Q: The target is a THAP4-like heme-binding beta-barrel domain-containing protein from Bacteroidota: MKRLQGIHKAHIPNPALNELGKLVGQWTTASTHPAVPNKVLAGKSSFEWIEGGAFLKWYLEVEEEGFPVGIGIFGSDDATGELFMLYFDERKISRKYEVSVNGNVVKWWRNVSGFSQRYSWTIKGDGNTILGKGELCEDGETWGKDLDQTFTRVK

The starting binder is a nanobody: AVQLQASGGGFVQPGGSLRLSCAASGFALRFYPVGWFRQAPGKEREFVSAIDHVDGSTYYADSVKGRFTISRDNSKNTVYLQMNSLRAEDTATYYCARAYSGVIFVPGNEGYYDVWGQGTQVTVSS

Predicted structure:
């Protein structure tokens, strides 16, 4: 049986992921991290629909040596409708993050005793800037700075 | 408080052995790479050994390969450095340190370590 040559591919996003469509496109990033104090790190990210809109793929890199290139795949649990992101990077890590979208704020987090992470992306009103904050909790009570990023859309 | 406590140093004759311990408190060591560094009087601090938490890979300076073994016991929240066949040039203050989890681990890059233990003295003398 011959595959259709892309004519059948739907460009309509998975309805459960629709609100993440605000992220789609190419972005430059400016980041800060405690490992490199007093330095703003240049990088880039892209978000694109894959498998005809079934999933949203995030590609990220920081141009500073020593920071990993990574990918994230956003999906939804077909039984519960809950959003998640599967994340992979050069450190050989694989993580599943829970995801929520409320208005212009995308949150993703992972609760692991001794190493909990939480991130927020706030999409500004013009859709061309995302303010990202990341935090780490090691002791179950105190949240410290992890990776902060400002995304600026490439036109 | 996030802390590392290095211990197990002492006086030993050439050819002898010592086991250093690096005990962590205030955080779970299993989520972080750990390295050992040493500094002899009048010299710059140098890399000795490290262990990566993700895949358990171990790293050694050329000067200690085959004589030193690093290991990790997550149930005791402790990393060990077994030092065998000790030589006079191994005399130094030994420091353990935790690396940032969010960067690609480069064992010898001191700038990527954010928590440092107080040193423990190792003296090898005939």
């Amino acid at each position: 049986m011959k595959r259709l040559q892309g004519i059948h591919k739907a460009h309509i996003p998975n309805p459960a992921l629709n609100e993440l469509g605000k992220l789609v496109g190419q972005w430059t990033t400016a980041s800060t991290h405690p490992a490199v104090p007093n330095k703003v790190l240049a990088g880039k990210s892209s978000f694109e629909w894959i498998e005809g809109g079934a999933f949203l793929k995030w590609y990220l890199e920081v141009e500073e040596e020593g920071f990993p290139v990574g990918i994230g795949i956003f999906g939804s649990d077909d039984a519960t409708g809950e959003l998640f992101m599967l994340y992979f990077d050069e450190r050989k890590i694989s993580r599943k993050y829970e995801v929520s979208v409320n208005g212009n704020v995308v949150k993703w987090w992972r609760n692991v005793s001794g190493f909990s992470q939480r991130y927020s992306w706030t999409i500004k009103g013009d859709g061309n800037t995302i303010l990202g904050k990341g935090e780490l909790c090691e002791d179950g009570e105190t949240w410290g700075k992890d990776l902060d990023q400002t995304f600026t859309r490439v036109k | 408080a996030v802390q590392l406590q290095a211990s197990g140093g002492g006086f030993v004759q050439p050819g002898g052995s010592l086991r250093l311990s690096c005990a962590a408190s205030g955080f779970a060591l299993r989520f972080y790479p750990v390295g050992w560094f040493r500094q002899a009087p009048g010299k710059e601090r140098e890399f000795v050994s490290a262990i990566d938490h993700v895949d358990g890979s171990t790293y050694y300076a050329d000067s200690v390969k085959g004589r030193f073994t690093i290991s990790r016991d997550n149930s005791k929240n402790t990393v060990y450095l077994q030092m065998n066949s000790l030589r006079a040039e191994d005399t130094a203050t030994y420091y353990c340190a935790r690396a940032y989890s969010g960067v690609i681990f480069v064992p010898g890059n001191e700038g990527y370590y954010d928590v440092w233990g107080q040193g423990t003295q190792v003296t090898v003398s005939s």

Where do they meet?

A: Mostly on the target's loops, around H33–A35, E64–P68, E90–K92, V112–F115 and E138. The binder's CDR1 lies against target F115, CDR2 meets K92, and CDR3 reaches across much of the site. Numbering is sequential along each chain, with no antibody scheme. All structures and outcomes here are computed, not measured.

Q: What does V103I+I104K do in the binder's CDR3?

A: The mutant ranks about level with the start, so neither mutation is kept. Binder I103 reaches target A35 as well as F67, and K104 adds a salt bridge to target E90. These extra contacts bring no evident benefit.

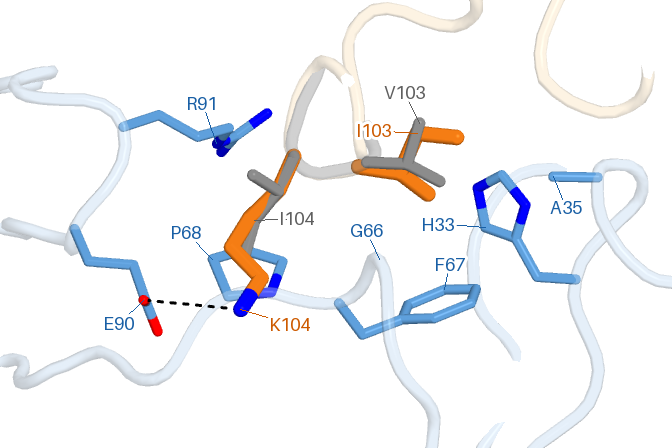
V103I+I104K near target A35, F67 and E90, with old side chains gray, new ones orange and target residues blue. In every panel, a dashed line is a polar contact in that particular model; the text follows the consensus of the predictions, so the two can differ.

Q: And A99I+I104K?

A: It ranks higher and becomes the best design so far. Binder K104 keeps the backbone hydrogen bond to target G66, pairs with E90 and bonds to E65's backbone. I99 makes no steady contact, but binder S101 shifts its hydrogen bond from target R91 to H33, and binder Y112 from target E65 to E64. Lysine suits this acidic patch, yet brings no gain alongside V103I, so I99 may contribute by shaping the loop.

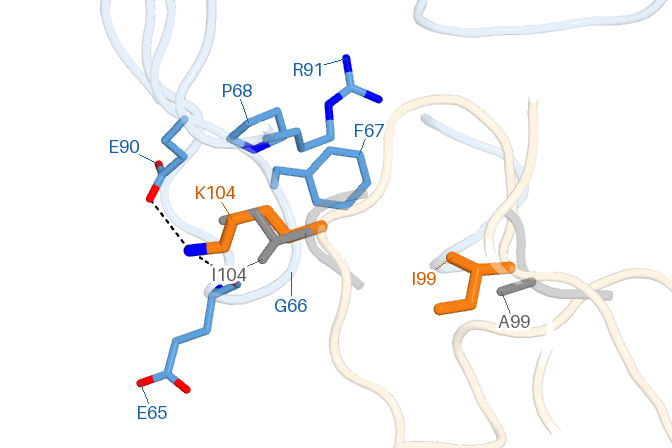
A99I+I104K, with target E65, G66 and E90.

Q: What about G26R+Y112H?

A: The ranking hardly moves, and both are left behind. Binder position 26, in CDR1, only grazes target E138 and D139 either way. Binder H112 still rests on target G66 but loses tyrosine's hydrogen bonds, while binder Y100 and S101 lose theirs too. The contacts don't explain why this is tolerated.

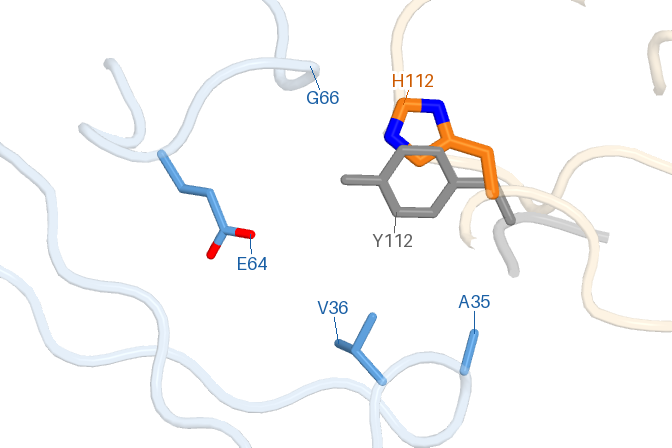
Y112H, with target E64 and G66.

Q: How does P33G+V103I+G108D+G111N fare?

A: By the model, it is about as likely to bind, so nothing carries forward. Binder I103 adds contact with target H33 and A35, while the other mutated positions have little or no contact with the target.

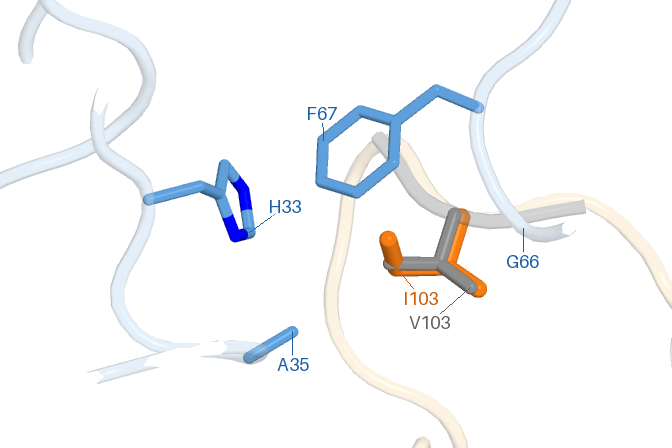
V103I among target H33, A35, G66 and F67.

Q: What happens with A28T+H53D+S101A?

A: This mutant is more likely to bind, by the model, and is now the best design so far. Binder A101 retains the backbone bond to target H33 and the contact with F115, whose nonpolar ring may prefer alanine to serine. T28 in CDR1 just brushes target G114, and D53 in CDR2 has no steady partner. Binder K104 also gains contact with target R91, and binder V106 with target E65. No single mutation can be credited.

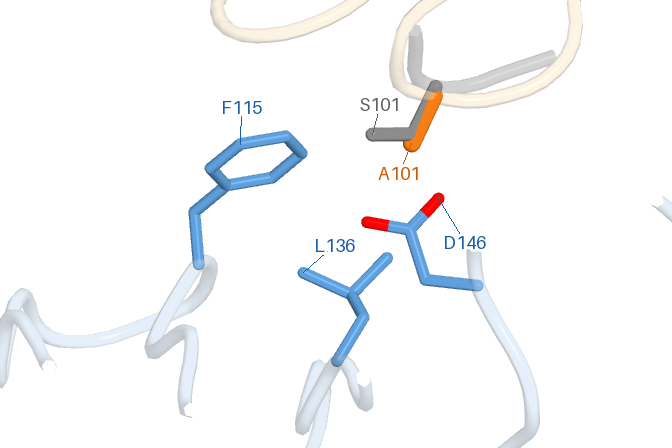
S101A beside target F115, L136 and D146.

Q: And G56D+V103I+F105L+V106I?

A: It ranks higher, and all four join the best design so far. Binder I103 extends beyond target G66 and F67 to H33 and A35, plausibly filling space between the loops. Binder I106 stays against target E65, while D56 and L105 make no steady contact. Since the earlier V103I mutants rank level, the gain may depend on the combination.

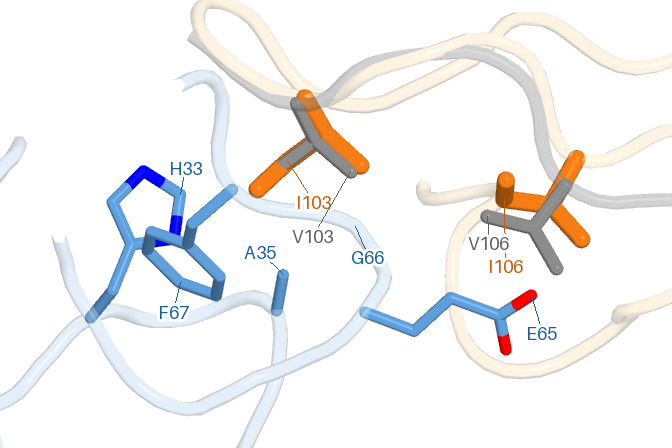
V103I+V106I, with target H33, A35, E65 and F67.

Q: What does F31I+S57N+R98K+Y100K do?

A: It ranks far lower and is dropped. In CDR1, I31 keeps target F115 but loses V112 and G114. In CDR3, K100 keeps the hydrogen bond to target P34 but no longer lies against H33 and P34. Losing these broad aromatic surfaces probably hurts. Binder K98 still pairs with target E138, though binder D114 now sits near that like charge. Binder position 57 remains peripheral.

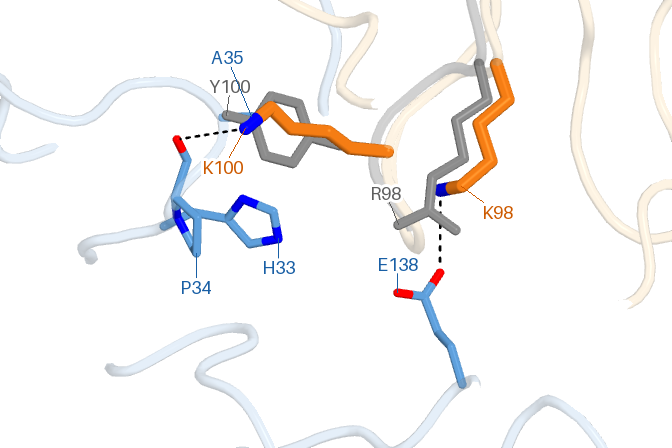
R98K+Y100K, with target H33, P34, A35 and E138.

Q: How about G26D+F31V+V54I?

A: The model makes it less likely to bind, so it is set aside. Binder V31 also loses target V112 and G114, again suggesting that a smaller side chain cannot cover this loop. Binder D26 loses its faint contact with the target's acidic E138 and D139, and binder I54 adds target I93 without rescuing the mutant.

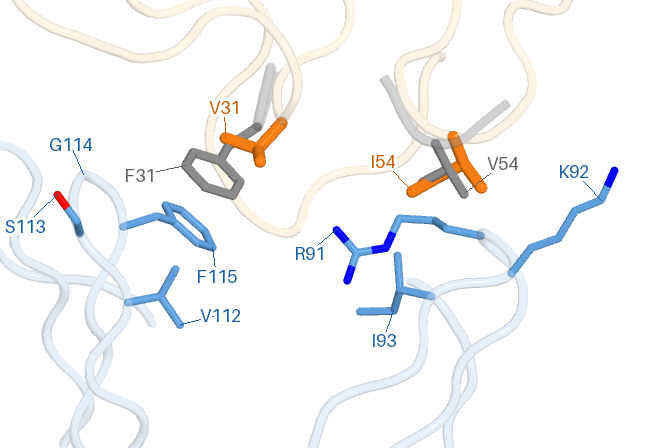
F31V+V54I, with target K92, I93, V112, G114 and F115.

Q: What comes of R98G+K104R?

A: A far lower ranking, so neither stays. Glycine removes binder R98's salt bridge to target E138 and may loosen the base of CDR3. Binder R104 preserves lysine's hydrogen bonds and its bridge to target E90, trading R91 contact for F67. That makes R98G the likelier cause, though it isn't isolated.

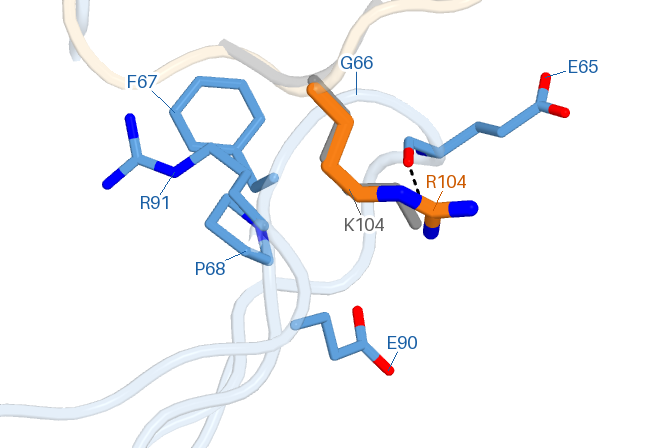
K104R, with target E65, G66, F67 and E90.

Q: And Y32H+K104I+I106R?

A: This one is far less likely to bind, by the model, and is discarded. Binder I104 gives up the bridge to target E90 and the bond to E65's backbone. H32 in CDR1 still bonds to target E138 but leaves F115. A new salt bridge from binder R106 to target E65 apparently cannot compensate.

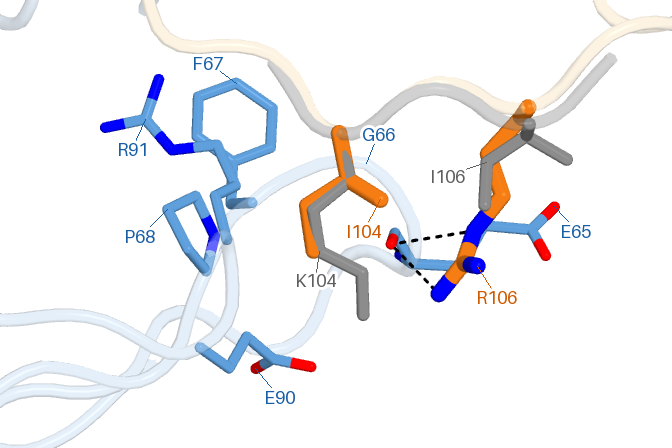
K104I+I106R, with target E65, G66 and E90.

Q: What about V54A+I103L+Y112K?

A: It ranks lower and isn't kept. Binder K112 forms a salt bridge with target E64, replacing tyrosine's hydrogen bonds and close fit at E64 and G66. Binder L103, branched differently from isoleucine, loses target H33, while A54 still touches target K92. Fit may matter more here than added charge.

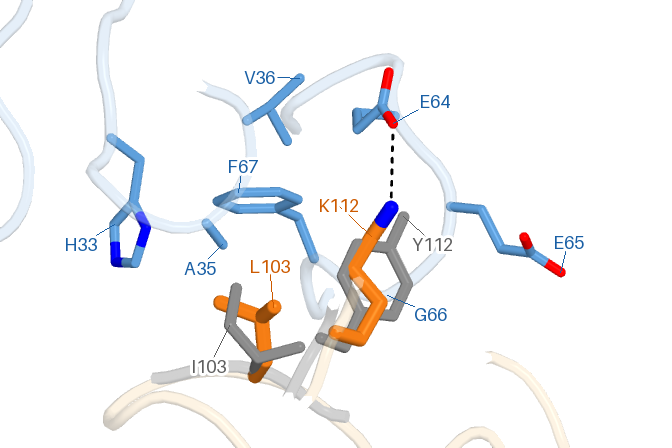
I103L+Y112K, with target H33, E64, G66 and F67.

Q: How does F31Q+R98K+K104R compare?

A: It falls far below the best design so far, which stands. Binder Q31 loses target V112 and G114, and binder R104 loses target P68 and the E65 bond. The salt bridges survive, but with K98, binder D114 again approaches target E138. Arginine may be better at holding those acids apart.

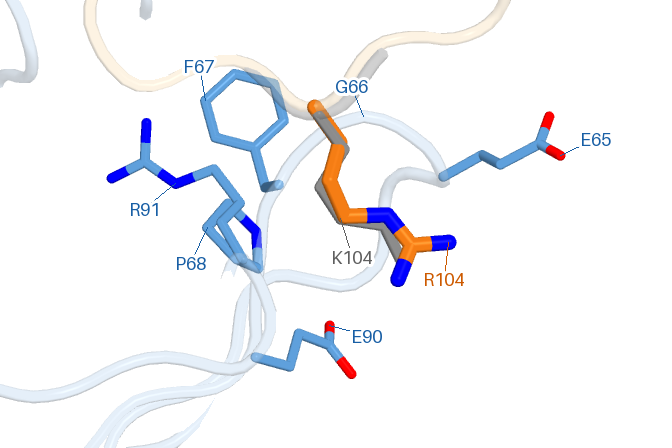
K104R beside target G66, P68, E90 and R91.

Q: What does Y100F+I106L change?

A: The ranking is essentially unchanged, so neither is adopted. Binder F100 still covers target H33, P34 and A35, and L106 still meets target E65. Tyrosine's hydrogen bond to P34 disappears, suggesting that its hydroxyl is dispensable when the ring remains.

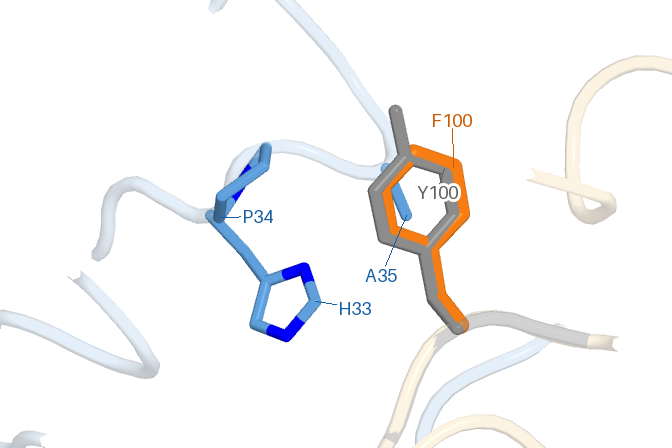
Y100F against target H33, P34 and A35.

Q: And Y32M+A101V?

A: Binding is less likely, by the model, and both are dropped. Binder M32 loses the contact with target F115 and the hydrogen bond to E138, which methionine cannot donate. The bulkier binder V101 reaches target L136 but loses its backbone bond to H33. Either mutation could be responsible.

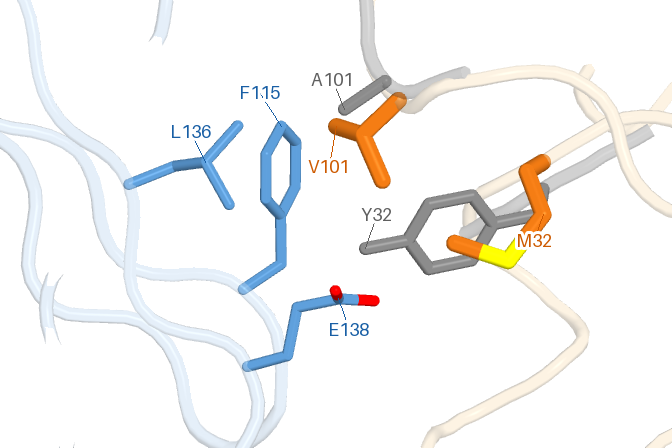
Y32M+A101V, with target F115, L136 and E138.

Q: What happens with Y32V+Y100M?

A: This mutant ranks lower and goes no further. Binder V32 has no steady target contact, whereas M100 still covers target H33, P34 and A35, lacking only the seemingly dispensable hydrogen bond. That points toward losing Y32 as the main cost.

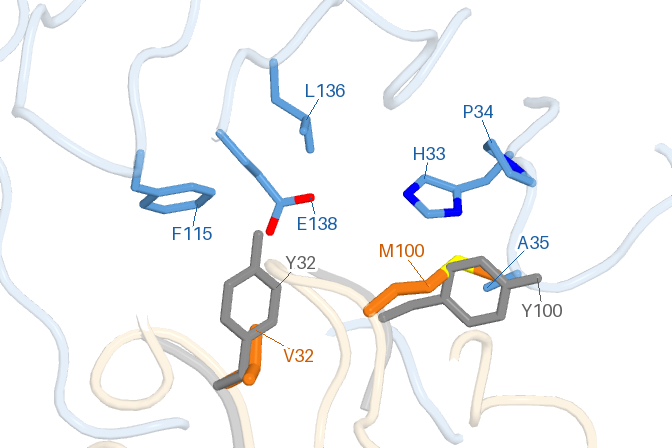
Y32V+Y100M, with target H33, P34, A35, F115 and E138.

Q: How about V54D+I106H?

A: It ranks far lower, so neither is retained. Despite its opposite charge, binder D54 only skims target R91 and K92. Valine rests against K92, perhaps along the lysine's nonpolar stem, where aspartate would fit poorly. Binder H106 keeps contact with target E65 and adds a hydrogen bond, so V54D seems the likelier cause.

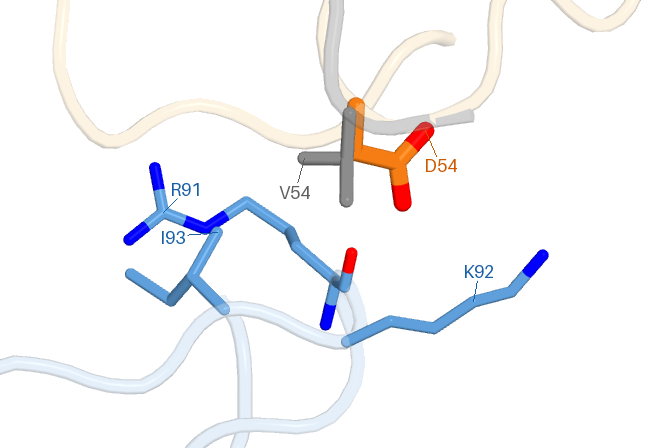
V54D near target R91, K92 and I93.

Q: Which design is best overall?

A: The one carrying A28T+H53D+G56D+A99I+S101A+V103I+I104K+F105L+V106I. It ranks far higher than the start, and its interface is predicted with confidence.

Its sequence is: AVQLQASGGGFVQPGGSLRLSCAASGFTLRFYPVGWFRQAPGKEREFVSAIDDVDDSTYYADSVKGRFTISRDNSKNTVYLQMNSLRAEDTATYYCARIYAGIKLIPGNEGYYDVWGQGTQVTVSS

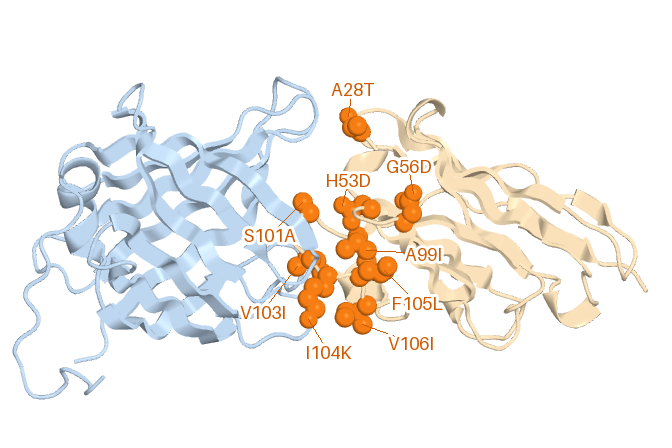
The final complex, with the target pale blue, the binder pale orange and side chains that differ from the start as orange spheres.

Q: What does this target want from a binder?

A: The mutations come in groups, so individual preferences are inferences. In CDR1, the predictions favor aromatics: F31 across target V112, G114 and F115, and Y32 touching target F115 while bonding to E138. In CDR2, they favor nonpolar V54 and acidic D55, both meeting target K92.

In CDR3, they favor positive charges at R98 and K104, paired with target E138 and E90 respectively. Around these belong a ring at binder position 100 over target H33–A35, a small A101 beside target F115, and I103 spanning the target's H33 and F67 loops. An aliphatic residue at binder position 106 rests on target E65, and binder Y112 bonds to target E64 and G66.

The predictions disfavor mutants that shrink the CDR1 aromatics, replace binder R98 or K104, or put an acid at binder position 54. They also give no reason to trade a close fit for an extra salt bridge.